# Side-chain substitutions in a minibinder for ribosome-binding factor A

A lone tyrosine was the only aromatic residue at the target site on ribosome-binding factor A from Cyanobacterium stanieri, a surface made of helices, strands and loops. All structures here were computed, and each verdict reflects a predicted interface score, not a measured affinity.

Target sequence: MANSRRIEKVSSLIKREVSQMLISEIKDDRVGAGMVSITHVEVSGDLQHAKIFVSIYGTAEAKRETMEGLKACTPFVRRSLGQKISLRHTPEIRFREDSSLEKGDQLIQLINRITPLEEEEIGAEE

Starting binder, 86 residues: MSLEEVKSILKDFQKLLNAYWDASEAGDKEAMEKVRKELLALFKERLGEEGEEFFEVGEKDGLAVDQTVVAFRARMYKKLRLLEAQ

The predicted pose of the binder on its target:
Amino acid sequence: MANSRRIEKVSSLIKREVSQMLISEIKDDRVGAGMVSITHVEVSGDLQHAKIFVSIYGTAEAKRETMEGLKACTPFVRRSLGQKISLRHTPEIRFREDSSLEKGDQLIQLINRITPLEEEEIGAEE
Amino acid sequence: MSLEEVKSILKDFQKLLNAYWDASEAGDKEAMEKVRKELLALFKERLGEEGEEFFEVGEKDGLAVDQTVVAFRARMYKKLRLLEAQ
């Protein structure tokens, strides 16, 4: 069994690497249905299991689609972690929604304004 | 926003996000606060008053610094892919 310092370091490393995958490597459109970020990672004492908690901003349907996409990407995420992390055994990965940090239409409106997608602005200039 | 501007923004934010994570892993709270201030300034510099507001509202909503930046960078990567597909 790993001590608490080791568990914290592995949890932090998984959070960092999976966050980068969310940014640039996971291409399943369902994952992009809402605004997604990782709140924390819980790693078991034997380092064999990791729960990755995510916060998802969006409609109930967007949240459902995002969780379905993350579930579908789990084998990819685990494989990528195995390539990036120097652990003897790559932990089994599970995504869980963390509703305790779930907020706010303002944040969604702001991100849409600072990073507008072309389709959201169609028809403005005819 | 041009493709090259999007790439430039992603590069700048990636550098600071990595610095924040490095400081966090080291337990260096003073370095974390320094990078947080640099991130706030970068949002204002690159995205204007609304970029600064996005970062500040994220903090008020309880997002950690790195959560807010990850969400922003993910959205910018989607924009990058759309621009590259044109």

Binder helix 1 lay against target R16, helix 3 followed the target helix from Q106 to I114, and helix 4 reached target I23, M35 and L117. Each candidate was made from the best design so far, the incumbent, and compared with it. All substitutions were in the binder.

## 1. E50->R, E53->D and F72->L

Binder E50 formed a salt bridge with target R113, E53 hydrogen-bonded to target Q106, and F72 rested against target I114 and T115. The candidate was a poorer predicted binder. R50 put a positive charge beside target R113, D53 lost the hydrogen bond, and L72 made only glancing contact. Repulsion and shorter reach could both have contributed.

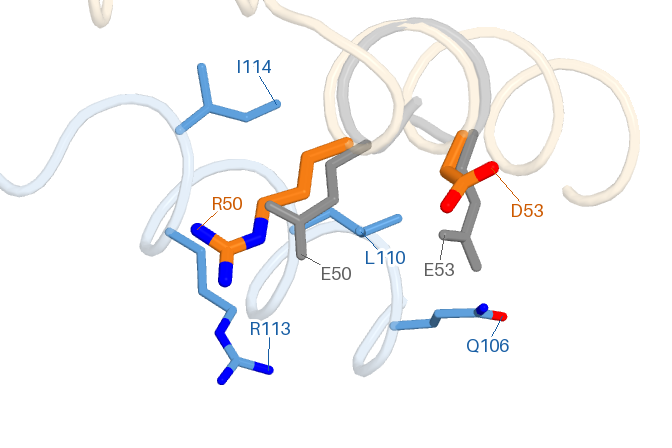
E50->R and E53->D near target Q106, L110 and R113, with old side chains gray, new ones orange and target residues blue. In every panel, a dashed line is a polar contact in that particular model; the text follows the consensus of the predictions, so the two can differ.

## 2. E50->V, V70->H and A74->K

Binder E50 paired with target R113, V70 touched target S19 and I23, and A74 scarcely reached target L22 and I23. This combination was predicted to bind far worse. V50 met target R113 and I114, H70 added target S37, and K74 reached target V36. Burying polar histidine or charged lysine may have been costly, but the contacts did not single out a cause.

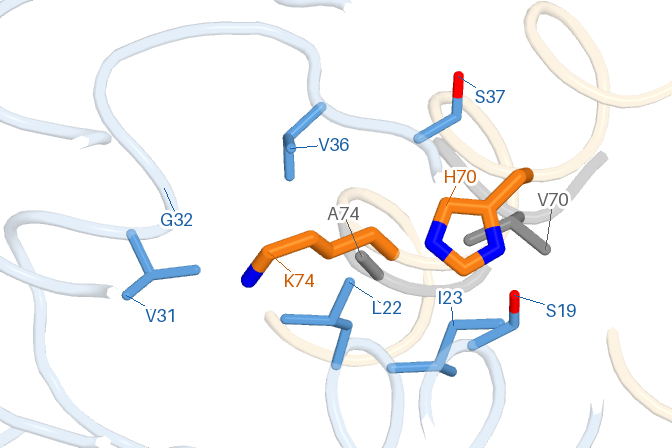
V70->H and A74->K near target S19, I23, V36 and S37.

## 3. E53->S, D61->A and R75->L

Binder E53 hydrogen-bonded to target Q106, and D61 grazed target Y57. R75 lay along target I111, T115 and L117 and hydrogen-bonded to target N112. The candidate was far inferior by the score. It could not be placed reliably on the target, so no particular contact could be blamed.

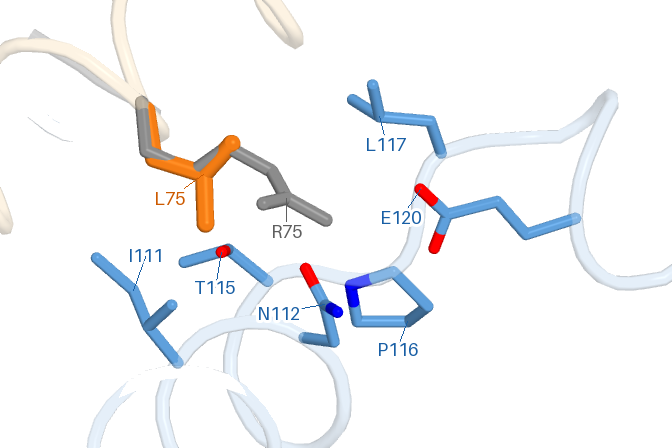
R75->L near target I111, N112, T115 and L117, with the variant laid onto the earlier design's pose.

## 4. A74->R

The methyl group of binder A74, on helix 4, only brushed target L22 and I23. Arginine was predicted to strengthen binding greatly, and the candidate became the incumbent. R74 lay against target L22 and V31 and hydrogen-bonded to the backbone of target L22, I26 and V31. Its long chain apparently carried several hydrogen-bond donors to carbonyl groups where the target helix gave way to a loop.

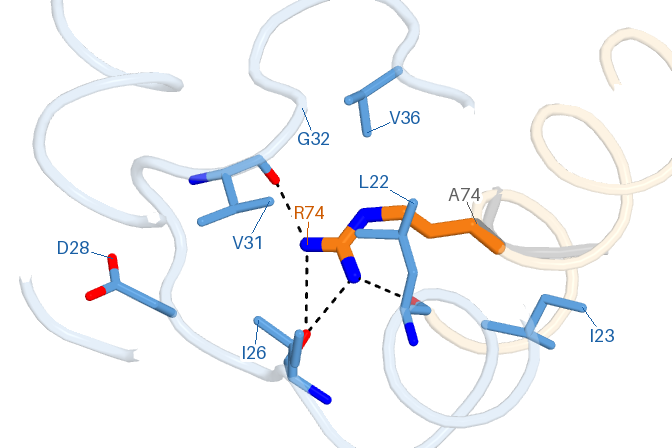
A74->R among target L22, I23, I26, D28 and V31.

## 5. E50->V, R73->M and Y77->E

Binder E50 still paired with target R113, R73 touched target I23, and Y77 covered target I23 and S24. The candidate was a better predicted binder, and all three substitutions were carried forward. V50 exchanged the salt bridge for contact with both R113 and I114 of the target, while M73 and E77 each touched target I23. Nonpolar residues at 50 and 73 plausibly suited the neighboring isoleucines, although no substitution was tested alone.

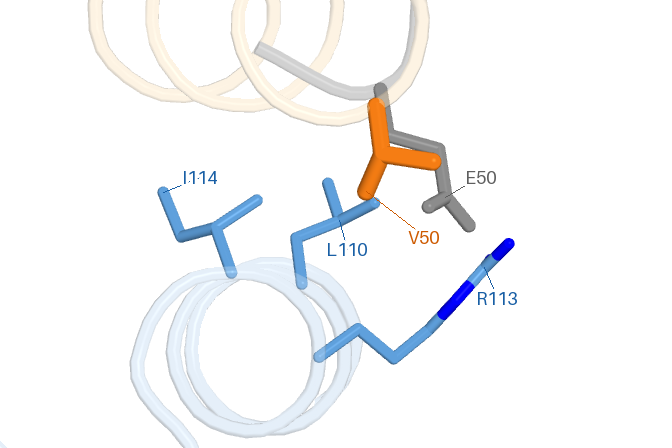
E50->V beside target L110, R113 and I114.

## 6. N18->S, E53->K and L82->W

Binder N18 lightly touched target R16 and Q20, E53 hydrogen-bonded to target Q106, and L82 met target L117. Predicted binding was essentially unchanged, and the incumbent stayed. K53 lost the hydrogen bond but still touched target L110, S18 remained marginal, and W82 only skimmed target E121 and I122. The lost contacts appeared dispensable in this combination.

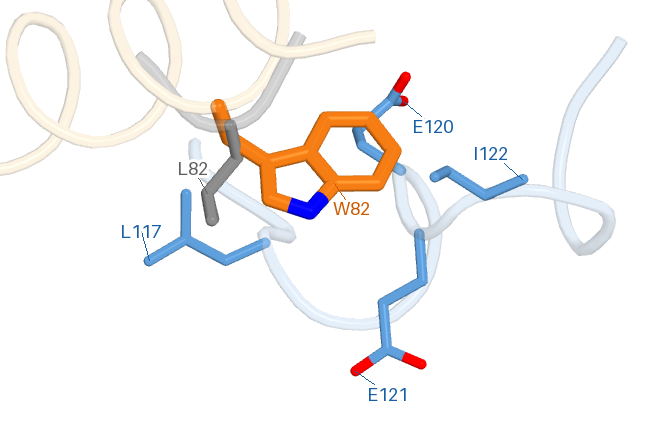
L82->W near target L117, E121 and I122.

## 7. V70->L and F72->L

Binder V70 sat against target S19 and I23, and F72 against target I114 and T115. The candidate was about level by the score and was not kept. L70 added target L22, whereas L72 largely withdrew from the target. Nearby, binder Q67 changed hydrogen-bond partners and binder D66 lost its salt bridge to target K15. Gains and losses may have canceled.

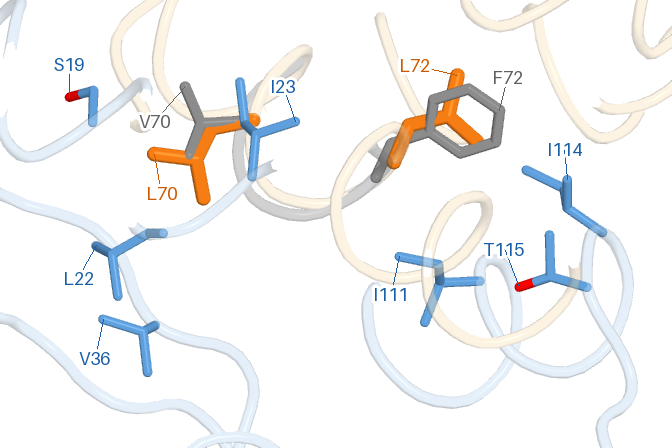
V70->L and F72->L with target S19, L22, I23, I114 and T115.

## 8. R74->Y

In the incumbent, binder R74 hydrogen-bonded to the backbone of target L22, I26, D28 and V31. Tyrosine was predicted to weaken binding, so arginine stayed. Y74 touched target L22, G32 and V36 and bonded to the backbone of target V31 and G32. A single hydroxyl on a rigid ring probably could not replace the spread of donors on arginine.

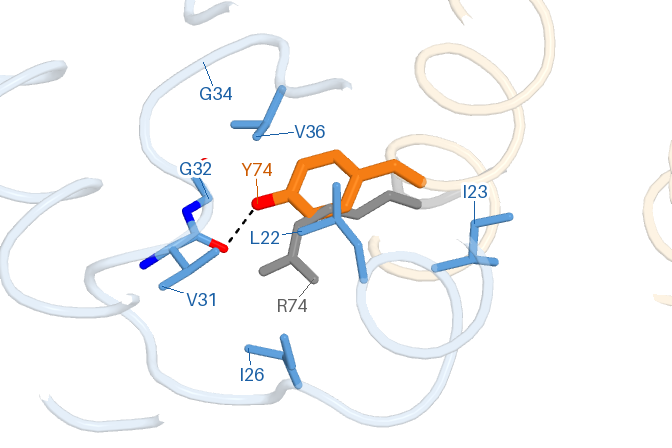
R74->Y among target L22, I26, V31, G32 and V36.

## 9. L47->I and F54->Q

Binder L47 touched target I114, while F54 occupied a hydrophobic patch formed by target M35, L107, L110, I111 and I114. The pair was inferior by the score. I47 kept its contact, but Q54 left the patch and hydrogen-bonded to target Q106, which binder E53 released. Loss of the ring's nonpolar packing was the likelier cause.

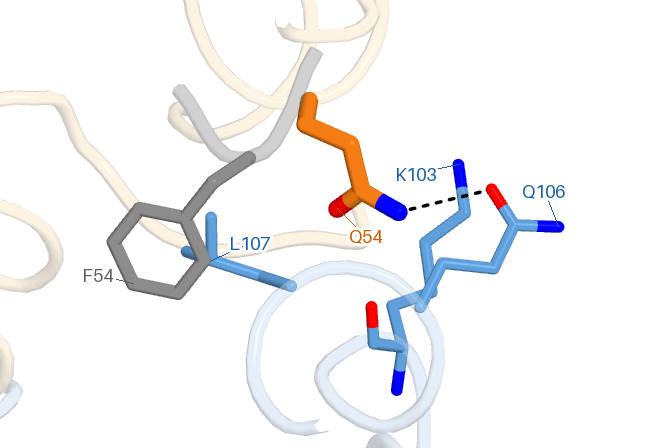
F54->Q near target K103, Q106 and L107, with the old binder laid onto the new pose.

## 10. V70->A and A71->I

Binder V70 contacted target S19 and I23, and its neighbor A71 contacted target M35. The candidate was predicted to bind better and became the incumbent. A70 kept only target I23, while I71 spanned target M35 and S37. Binder D61 also gained a hydrogen bond to target Y57, and binder F72 reached target I111. Moving bulk from 70 to 71 may have seated helix 4 better against the target strand, though the two effects were not separated.

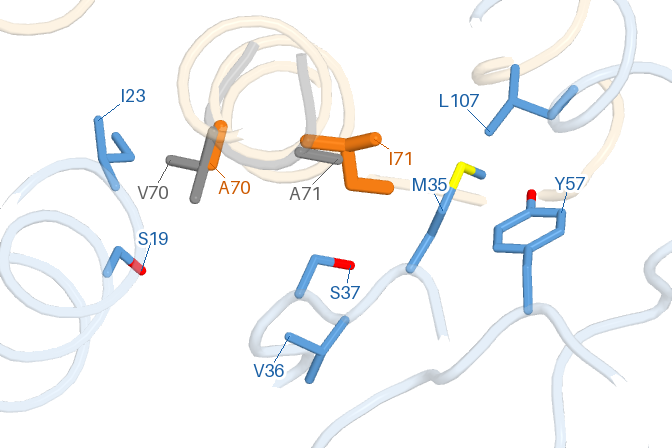
A71->I and V70->A near target I23, M35, S37 and Y57.

## 11. D22->S, M73->F and R75->S

Binder D22 formed a salt bridge with target R16, M73 touched target I23, and R75 hydrogen-bonded to target N112 and T115. Together the substitutions gave a poorer predicted binder. S22 had no stable partner, and F73 stayed on target I23. S75 kept target I111 and T115 but lost N112 and L117. Either the lost contacts or the bulkier ring could have been responsible.

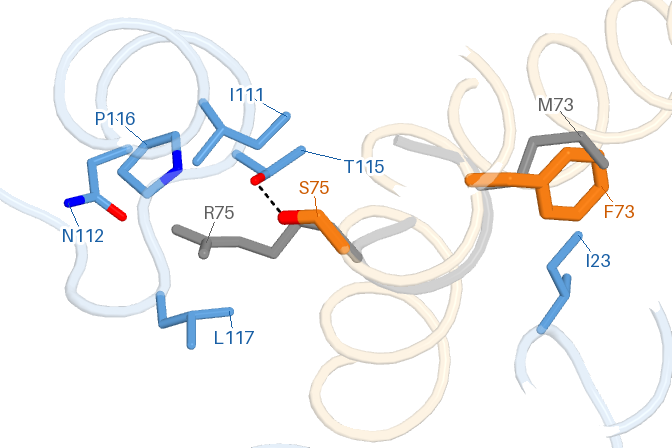
R75->S and M73->F with target I23, I111, N112 and T115.

## 12. D22->E and E53->D

Binder D22 paired with target R16, and E53 now touched only target L110. These charge-preserving substitutions made no appreciable difference to predicted binding and were not adopted. E22 lost the salt bridge, D53 retained target L110, and binder E25 drew closer to target R16. The bridge from position 22 therefore seemed nonessential, perhaps because E25 served the same arginine.

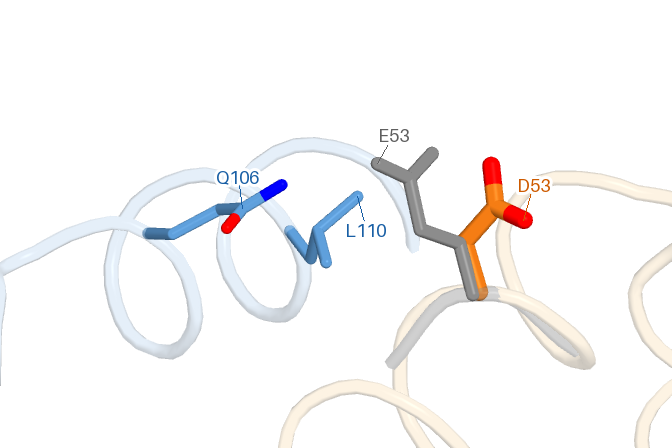
E53->D beside target Q106 and L110.

## 13. L17->S and R75->E

Binder L17 grazed target I23, while R75 engaged target I111, N112, T115 and L117. The candidate was predicted to bind about as well as the incumbent, which was retained. S17 made no lasting contact, and E75 lay against target M35 and I111 without the former hydrogen bonds. Tolerance of this charge reversal suggested that the arginine's network mattered less than its extent implied.

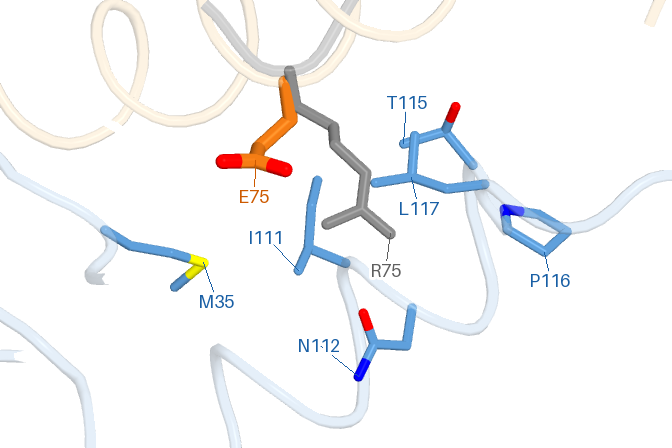
R75->E near target M35, I111, N112 and T115.

## 14. N18->W and I71->T

Binder N18 hardly reached target R16, whereas I71 rested on target M35 and S37. The pair was predicted to weaken binding. W18 gained contact with target R16 and a hydrogen bond to target Q20. T71 kept only target M35, and the bond from binder D61 to target Y57 disappeared. The smaller, more polar threonine may have loosened the fit, although a cost from tryptophan was not excluded.

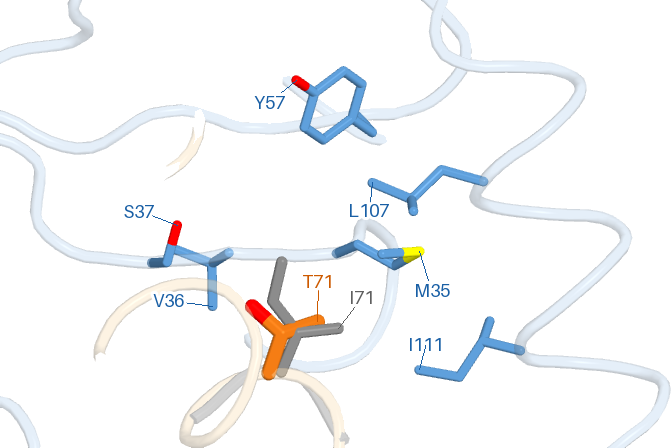
I71->T near target M35, S37 and Y57.

## 15. V50->W

Binder V50, on helix 3, touched target R113 and I114. Tryptophan was comparable by the score, and valine stayed. W50 contacted only target R113, while binder L47 picked up target I114. This position appeared to have room for a large ring without rewarding it.

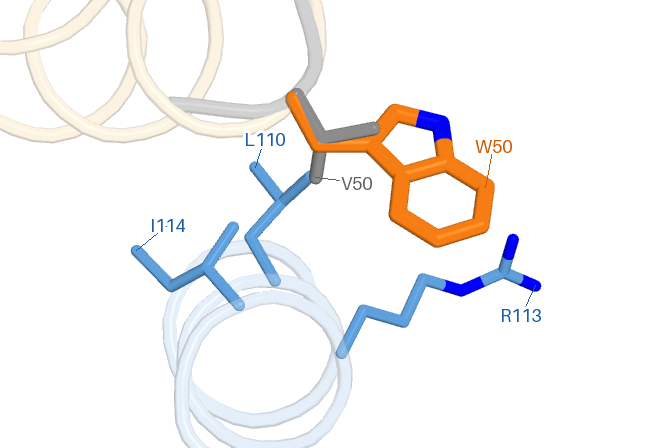
V50->W beside target L110, R113 and I114.

## 16. Q67->N and E77->Y

Binder Q67 hydrogen-bonded to target S37 and extended along target I38 and T39, while E77 touched target I23 and S24. The candidate was predicted to bind worse. N67 bonded instead to target K15 and the backbone of target I38, and binder D61 lost its bond to target Y57. Y77 kept the same partners as glutamate, which pointed tentatively to the shorter amide at 67 covering less of the strand.

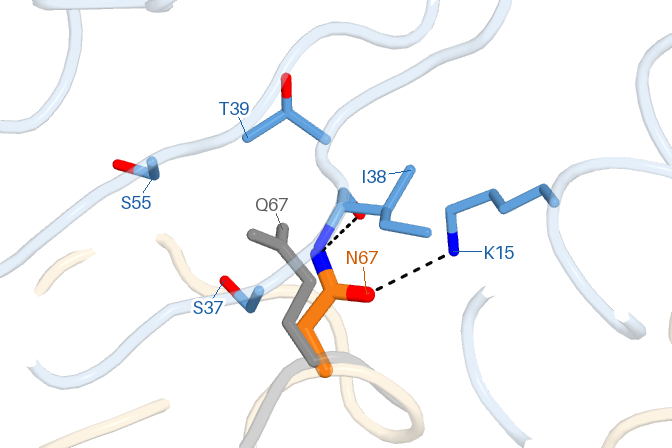
Q67->N near target K15, S37, I38 and T39.

## 17. L17->Q, F54->W and L63->Q

Binder L17 brushed target I23, F54 lay among target L107, L110, I111 and I114, and L63 touched target Y57. The result was a poorer predicted binder. Q17 had no stable partner, yet W54 added target M35 and Q63 added a hydrogen bond to target Y57. The contacts did not explain the decline; crowding at 54 or the loss of leucines supporting the binder's fold were possibilities.

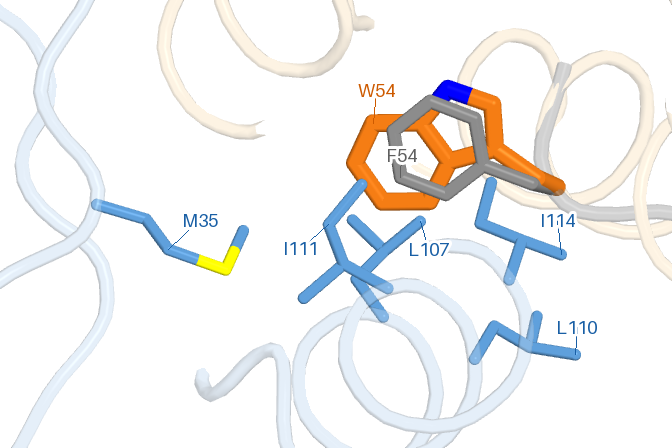
F54->W among target M35, L107, L110, I111 and I114.

## 18. Q14->D and R81->K

Binder Q14 hydrogen-bonded to target Q20, and R81 lay against target K27. Predicted binding hardly moved, and the incumbent stood. Both shorter side chains lost those interactions, with D14 just reaching target Q20 and K81 just reaching target S24. These outer contacts probably contributed little, or were offset by a new hydrogen bond from binder N18 to target R16.

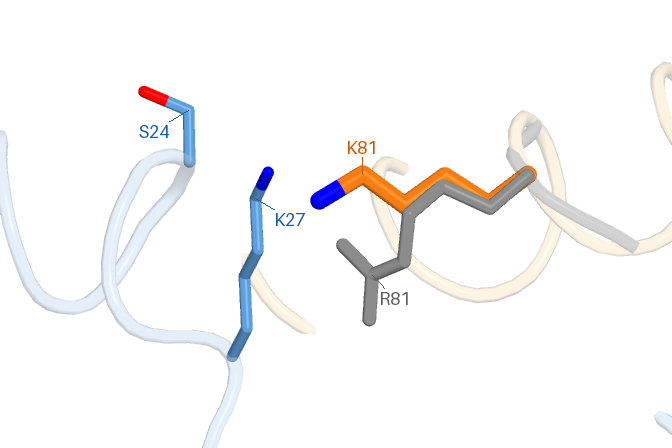
R81->K near target S24 and K27.

## The final design and what the predictions favored

Candidate 10 was the best design overall and was predicted to bind far better than the start. It carried E50->V, V70->A, A71->I, R73->M, A74->R and Y77->E, and its interface was modelled with confidence.

Final binder sequence: MSLEEVKSILKDFQKLLNAYWDASEAGDKEAMEKVRKELLALFKERLGEVGEEFFEVGEKDGLAVDQTVAIFMRRMEKKLRLLEAQ

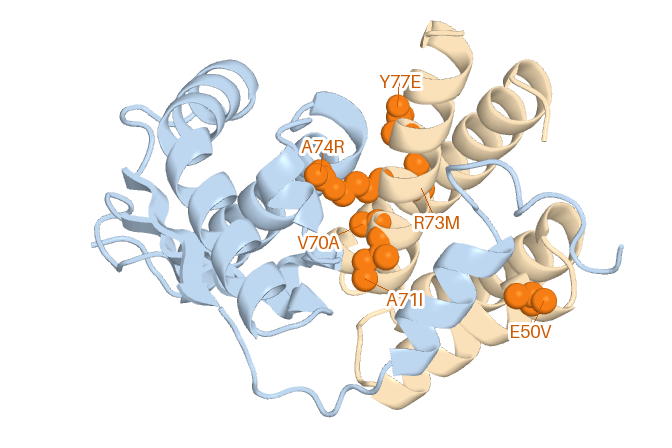
The whole final complex, with the target pale blue, the binder pale orange and side chains that differ from the start as orange spheres.

The predictions most clearly favored arginine at binder position 74, donating hydrogen bonds to the target backbone around L22 and I26. It was the only improvement traced to a single substitution, and tyrosine did not match it. With less certainty, because substitutions came in groups, they favored phenylalanine at 54 against the target's hydrophobic L107 to I114 face, isoleucine at 71 over target M35 and S37 alongside a small residue at 70, and glutamine at 67 along target S37 to T39. Nonpolar residues at 50 and 73 were favored as a set with glutamate at 77.

Changes to avoid, on the same grouped evidence, included polar residues at binder positions 54 and 71, a shorter side chain at 67, histidine at 70 combined with lysine at 74, and a positive charge facing target R113. Position 75 was ambiguous: glutamate was tolerated, while leucine and serine appeared in poorer predicted binders. Outer polar contacts from positions 14, 22 and 53 could be lost with little predicted effect. Overall, the predictions favored a binder that reached the backbone of the target loop and fitted nonpolar side chains of suitable size to the adjacent hydrophobic surface.